User: The target is the C-terminal domain-containing translation elongation factor IF5A protein from Rachicladosporium, possibly just one domain of it: MADEAQPVDRKRELQLSTLKDDGTLVLLNPDGSTYDDLKLPDNDTGKRIKKLYDLGHIFNVVVQTDDNGKDEVVDVVGTS

The starting binder is a nanobody: EVKLVESGGGLVQPGGSLRLSCAASGSISSFPFIGWYRQTPGKQRDLVADISSAGILDYGDSVKGRFTISRDNTKNTVYLQMNSLKPEDTAVYYCYGDGINLERYWGQGTQVTVSS

A model of the two together, with the target as the first chain:
Amino acid sequence: MADEAQPVDRKRELQLSTLKDDGTLVLLNPDGSTYDDLKLPDNDTGKRIKKLYDLGHIFNVVVQTDDNGKDEVVDVVGTS
Amino acid sequence: EVKLVESGGGLVQPGGSLRLSCAASGSISSFPFIGWYRQTPGKQRDLVADISSAGILDYGDSVKGRFTISRDNTKNTVYLQMNSLKPEDTAVYYCYGDGINLERYWGQGTQVTVSS
């Protein structure tokens, strides 16, 4: 595998594939693999995600990595 | 870019009513959500009400049954009818929308004060 990539961006945009009943966000990495470590946040962003998902809207979730290397959901953005 | 401008705020006695209007500078019919948040000093903005592009209404728990959101897409305007106002409803009310690319639009806010 090639060279070490640039330091991981603090924010990345991953498309939401599925919101599970237990609140798990199934996100799609750019390579098509899934990232399902994160739960729907208990805040306004989480409410937006749930409402957009139930509306059938296709969107990306913004994941931010904090100073401790922990990921969190911080926003929603359009795919276009 | 869409600009949102609120109007209709003011001072009202407990039990009174106000109607807020939010005029948009462009089309809002395709916005996934458009509506109202409010903010008291030192707190985060809370959802008051919004309406989806599919016409689904959502209300904050504290305003259900007292507030009614509506939209006139031909005028690019959203309204908030506030009845049975309580001192707890005192806040700056912001028109808010998610655009089609989920850009967040906010108005400048209008003060609502409920006081005897």

Where does it sit?

Reply: The site spans the target's helical residues Arg48, Lys51, Leu52 and Leu55, strand residues Asp75 to Val77, and loop residues His57, Phe59 and Gly78 to Ser80. All structures and binding effects here are computed, and none is measured. Numbering runs sequentially along each chain rather than by an antibody scheme. Each round makes one swap in the nanobody and is compared with the best design so far.

User: What does Arg104→Phe do in CDR3?

Reply: It comes out behind in the prediction. Arg104 lies against the target's Arg48, so removing one of two neighboring positive charges might seem helpful. Yet the phenylalanine variant has no reliable placement on the target, and the starting contacts don't explain why.

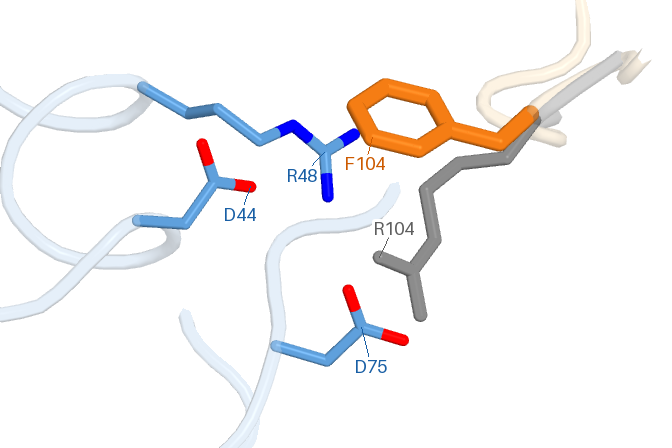
Arg104→Phe overlaid on the earlier pose near target Asp44, Arg48 and Asp75, with the old side chain gray, the new one orange and target residues blue. These views use one predicted model apiece and draw its polar contacts as dashes; the text goes by what most predictions agree on, which may be fewer bonds.

User: And a small side chain there, Arg104→Ala?

Reply: This is also predicted to impair binding, and the pose is again uncertain. Since both a large ring and a methyl group fare worse, arginine's reach or charge probably contributes something despite the target's Arg48 nearby. Arg104 stays.

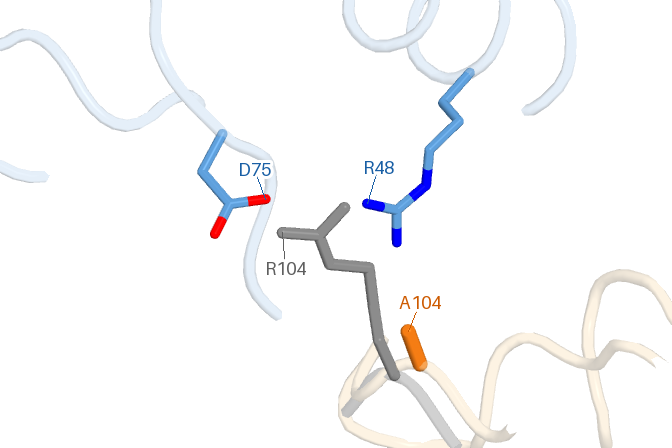
Arg104→Ala with target Arg48 and Asp75.

User: What about Asp58→Leu in CDR2?

Reply: It comes out far behind in the prediction. Asp58 rests against the target's Lys51 and forms a salt bridge with it. Leucine is similar in size but uncharged, and the variant finds no dependable pose, which suggests the charge pairing matters.

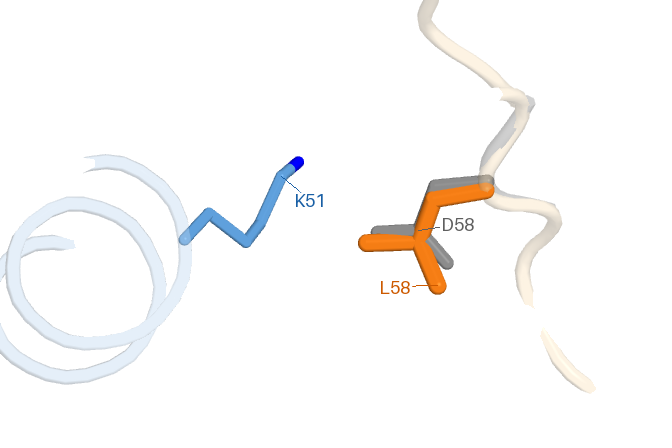
Asp58→Leu overlaid on the earlier pose beside target Lys51.

User: How does Leu102→Gly in CDR3 fare?

Reply: The swap is predicted to impair binding. Leu102 nestles among the target's Leu52, His57, Phe59, Val76, Val77 and Gly78, a largely hydrophobic patch. Glycine has no side chain to cover it and may loosen the loop too. Where this variant would sit is unclear.

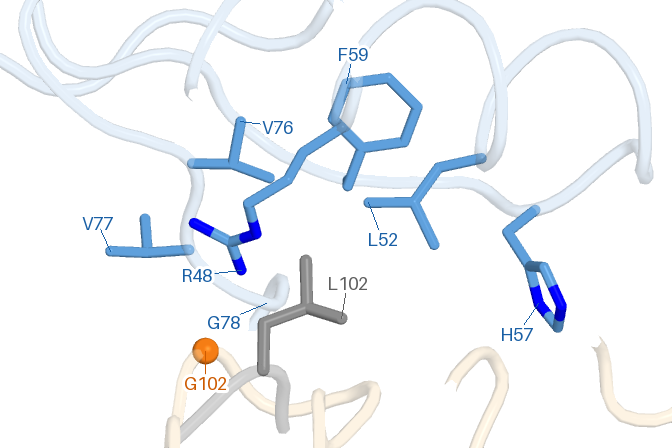
Leu102→Gly with target Leu52, His57, Phe59, Val76, Val77 and Gly78.

User: What happens with Ser52→Arg in CDR2?

Reply: The prediction puts it behind. Ser52 only grazes the target's Leu55, and with arginine the complex has no well-defined arrangement. A long, positive side chain may be hard to accommodate near the target's Leu55 and Lys51.

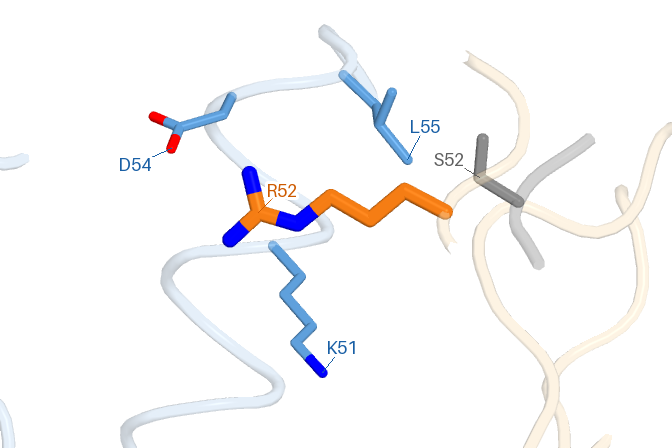
Ser52→Arg with target Lys51, Asp54 and Leu55.

User: And Ala54→Thr, in the same loop?

Reply: It comes out about level in the prediction. Alanine just brushes the target's Leu55, while threonine makes fuller contact. That brings no clear advantage, so Ala54 remains.

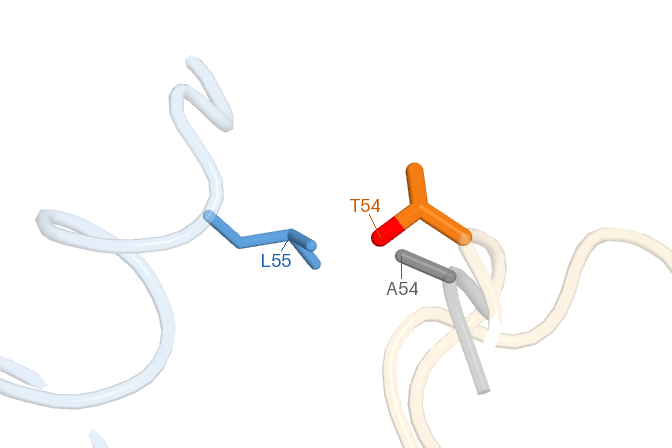
Ala54→Thr beside target Leu55.

User: What does Leu102→Arg do?

Reply: It is predicted to impair binding, and no trustworthy pose emerges. Arginine has a long hydrocarbon stem, but its charged tip probably suits the patch around the target's Leu52, Phe59 and Val76 poorly. As with glycine, leucine's hydrophobic fit is likely lost.

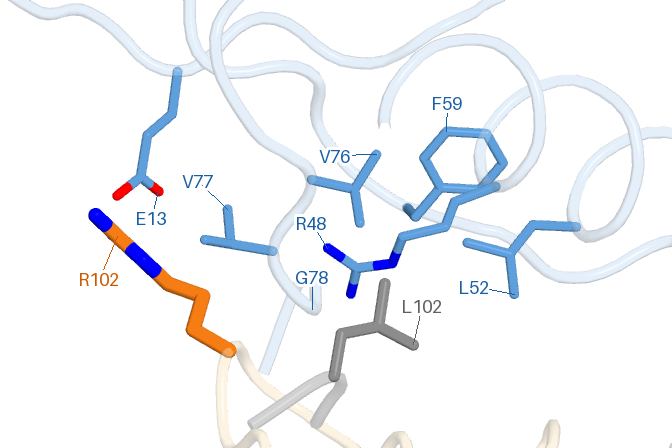
Leu102→Arg overlaid on the earlier pose near target Arg48, Leu52, Phe59 and Val76 to Gly78.

User: How about Ala54→Leu?

Reply: Predicted binding is essentially unchanged. Like threonine, leucine leans on the target's Leu55 more than alanine does. The position seems to tolerate larger side chains without rewarding them, and the starting nanobody is still the best design so far.

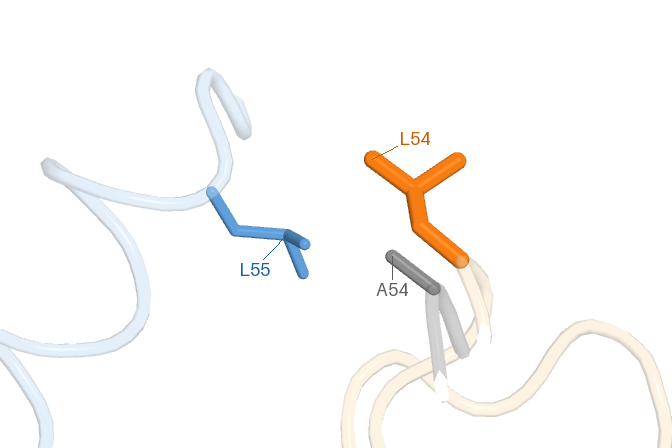
Ala54→Leu beside target Leu55.

User: What comes of Asp98→Trp in CDR3?

Reply: It comes out ahead in the prediction and becomes the best design so far. Asp98 forms a salt bridge with the target's Arg48. Tryptophan gives that up and lies against both Arg48 and the target's Val76, plausibly because a broad aromatic ring suits arginine's flat charged group as well as a hydrophobic neighbor.

Other nanobody residues change partners too. Phe33 in CDR1 gains contact with Arg48, framework Tyr37 moves its hydrogen bond from the target's Asp44 to Arg48, and Asp50 in CDR2 moves its salt bridge from the target's Lys51 to Arg48. The like-charge encounter between Arg104 and Arg48 disappears. The benefit may come from this whole rearrangement.

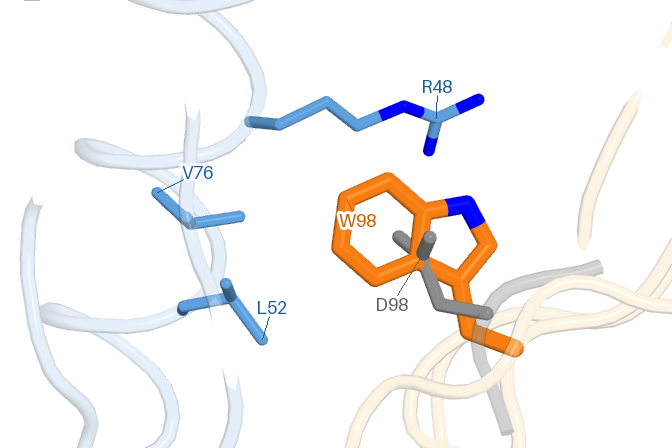
Asp98→Trp with target Arg48, Leu52 and Val76.

User: With Trp98 in place, what does Leu102→Arg do?

Reply: It falls far behind in the prediction. Leu102 here touches the target's Leu52, Val76, Val77 and Gly78, and arginine again leaves the placement unresolved. The patch appears to need a hydrophobic partner in this design too.

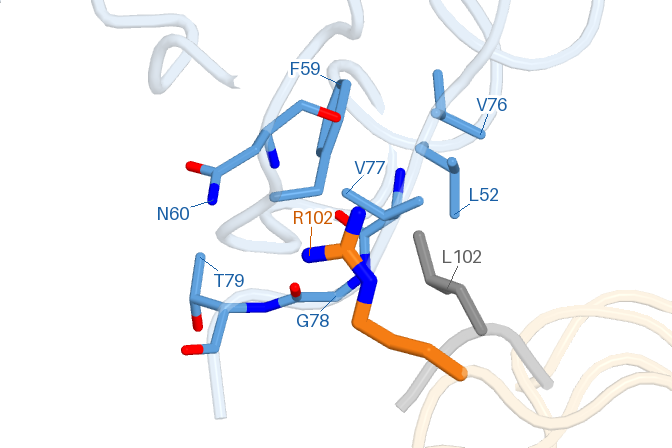
Leu102→Arg overlaid on the earlier pose near target Leu52, Phe59 and Val76 to Thr79.

User: And Phe33→Asp in CDR1?

Reply: The swap is predicted to impair binding severely. Phe33 spreads across the target's Arg48, Lys51, Leu52 and Leu55, whereas the aspartate variant has no convincing pose. An acid might pair with the basic residues, but it probably cannot replace a ring that covers their hydrocarbon stems and the leucines.

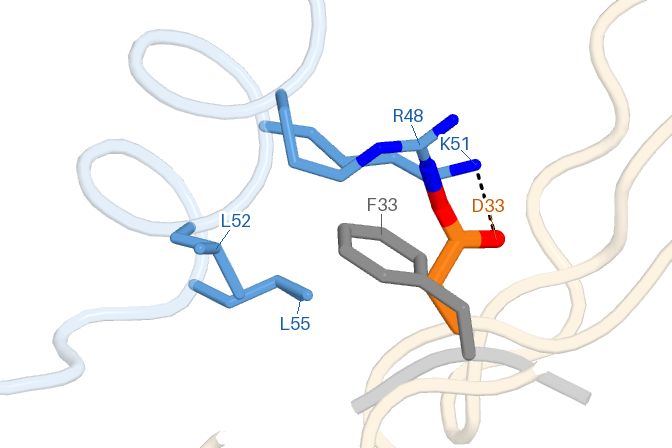
Phe33→Asp with target Arg48, Lys51, Leu52 and Leu55.

User: What about Ile100→Glu in CDR3?

Reply: It is predicted to improve binding and joins Trp98 in the best design so far. Ile100 has no consistent contact with the target, while Glu100 hydrogen-bonds through its backbone to the target's His57. The nanobody's neighboring Asn101 also settles against the target's Gly78 and gains hydrogen bonds to the backbone of Thr79 and Ser80. Glutamate may help by favoring a better loop shape, since the contacts show no direct role for its charge.

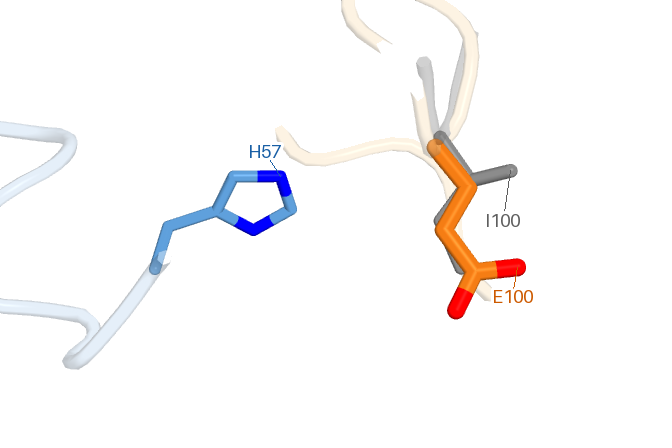
Ile100→Glu beside target His57.

User: How does Asp58→Trp fare?

Reply: The prediction places it far behind. Tryptophan cannot keep Asp58's salt bridge to the target's Lys51, and the variant lacks a reliable pose. Together with the leucine result, this suggests that hydrophobic bulk is no substitute for the acid.

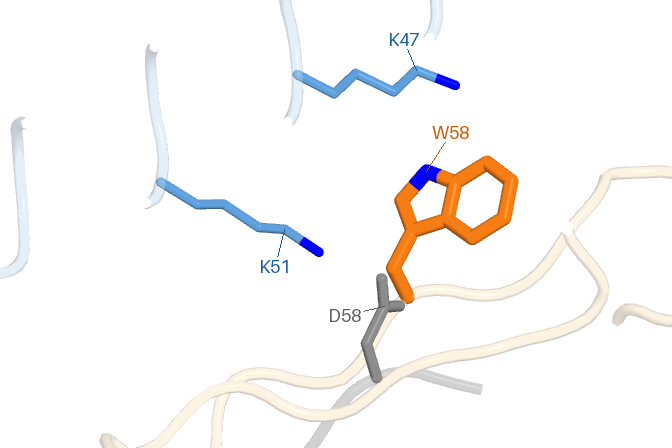
Asp58→Trp with target Lys47 and Lys51.

User: What does Asp50→Glu do in CDR2?

Reply: It comes out ahead in the prediction and is carried forward with Trp98 and Glu100. In the preceding design, Asp50 forms a salt bridge only with the target's Arg48, whereas Glu50 pairs with both Arg48 and Lys51. The charge is the same, so the extra methylene group probably supplies the reach.

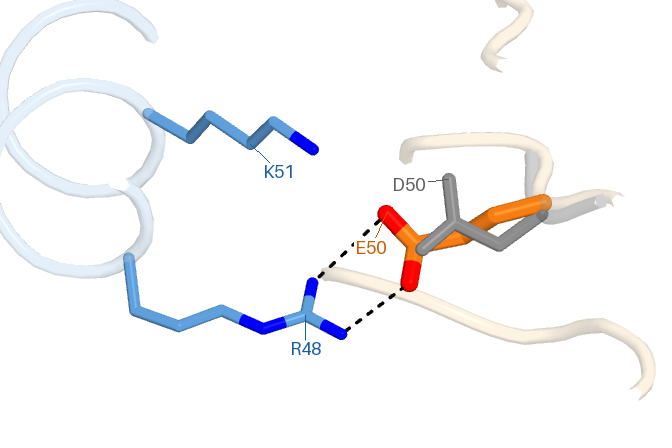
Asp50→Glu with target Arg48 and Lys51.

User: With Glu50 present, what about Asp58→Leu?

Reply: It is again predicted to impair binding greatly, leaving the pose in doubt. The swap removes Asp58's salt bridge to the target's Lys51. Although Glu50 reaches the same lysine, it apparently cannot stand in for Asp58.

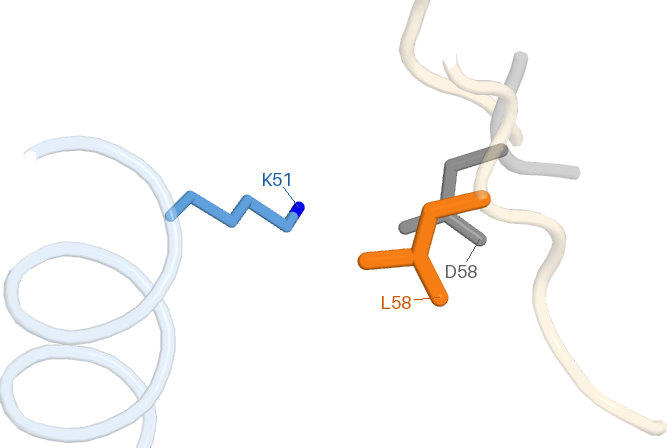
Asp58→Leu beside target Lys51.

User: And Leu102→Asp?

Reply: This lands far behind in the prediction. Leu102 now contacts the target's Leu52, Phe59, Val76, Val77 and Gly78, and the aspartate variant cannot be placed with any certainty. Burying a carboxylate there would cost it its surrounding water without offering a positive partner.

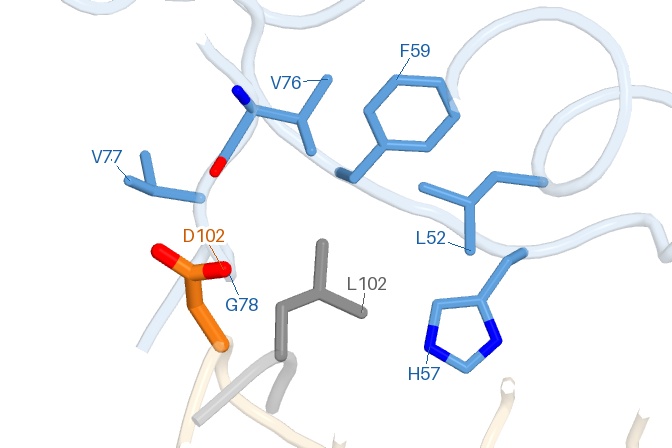
Leu102→Asp overlaid on the earlier pose near target Leu52, His57, Phe59 and Val76 to Gly78.

User: What about the uncharged Leu102→Asn?

Reply: It too is predicted to impair binding sharply, with no dependable pose. Asparagine is close to leucine in size but polar, so avoiding charge is not enough. All the replacements tried here point to a need for hydrophobic bulk against the target's Leu52, Phe59 and valines.

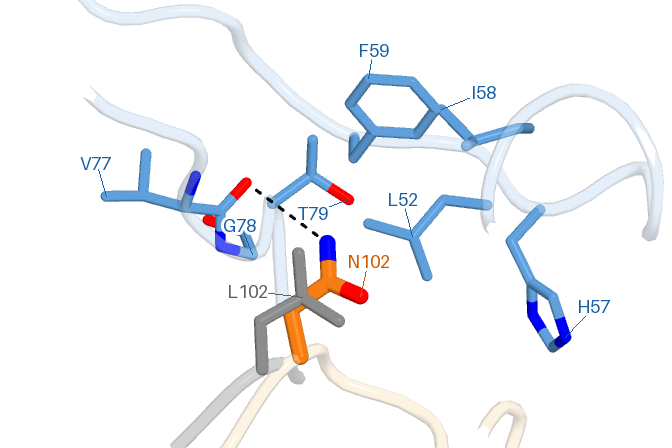
Leu102→Asn with target Leu52, His57, Phe59 and Val77 to Thr79.

User: Which design is best overall?

Reply: The one carrying Asp98→Trp, Ile100→Glu and Asp50→Glu. It comes out far ahead of the start in the prediction, and its interface is modelled with confidence, though whether it really binds is unknown.

Its sequence is: EVKLVESGGGLVQPGGSLRLSCAASGSISSFPFIGWYRQTPGKQRDLVAEISSAGILDYGDSVKGRFTISRDNTKNTVYLQMNSLKPEDTAVYYCYGWGENLERYWGQGTQVTVSS

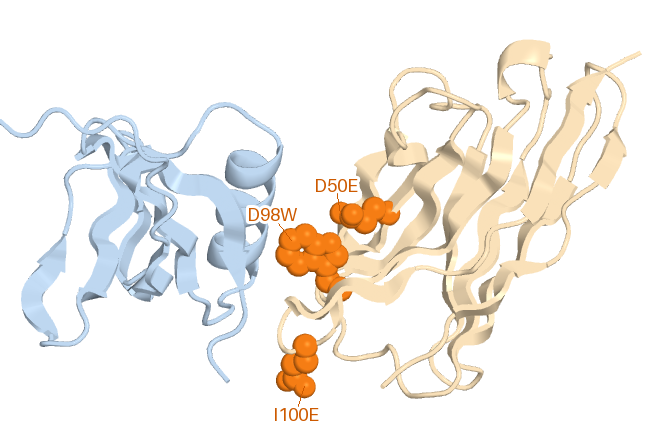
The whole final complex, with the target pale blue, the nanobody pale orange and the side chains that differ from the start as orange spheres.

User: So what does this target want from a binder?

Reply: The predictions favor hydrophobic cover with well-placed acids beside it. The nanobody's Leu102 fills the patch around the target's Leu52, Phe59 and Val76 to Gly78. Aromatic Phe33 lies across the target's Arg48, Lys51, Leu52 and Leu55, and Trp98 spans Arg48 and Val76. An acid at binder position 58 pairs with the target's Lys51, while the longer acid at 50 reaches both Lys51 and Arg48, which also hydrogen-bonds to the binder's Tyr37.

In CDR3, they favor Glu100 and Asn101, which hydrogen-bond to the target's His57 and its Gly78 to Ser80 backbone, respectively. They also favor keeping Arg104, which in the final model forms a salt bridge with the target's Asp75 and a hydrogen bond to the backbone of Val76.

On the binder, the predictions argue against glycine or polar and charged side chains at 102, aspartate at 33, hydrophobic replacements at 58, arginine at 52, and phenylalanine or alanine at 104. Extra bulk at 54 is tolerated but brings no predicted gain.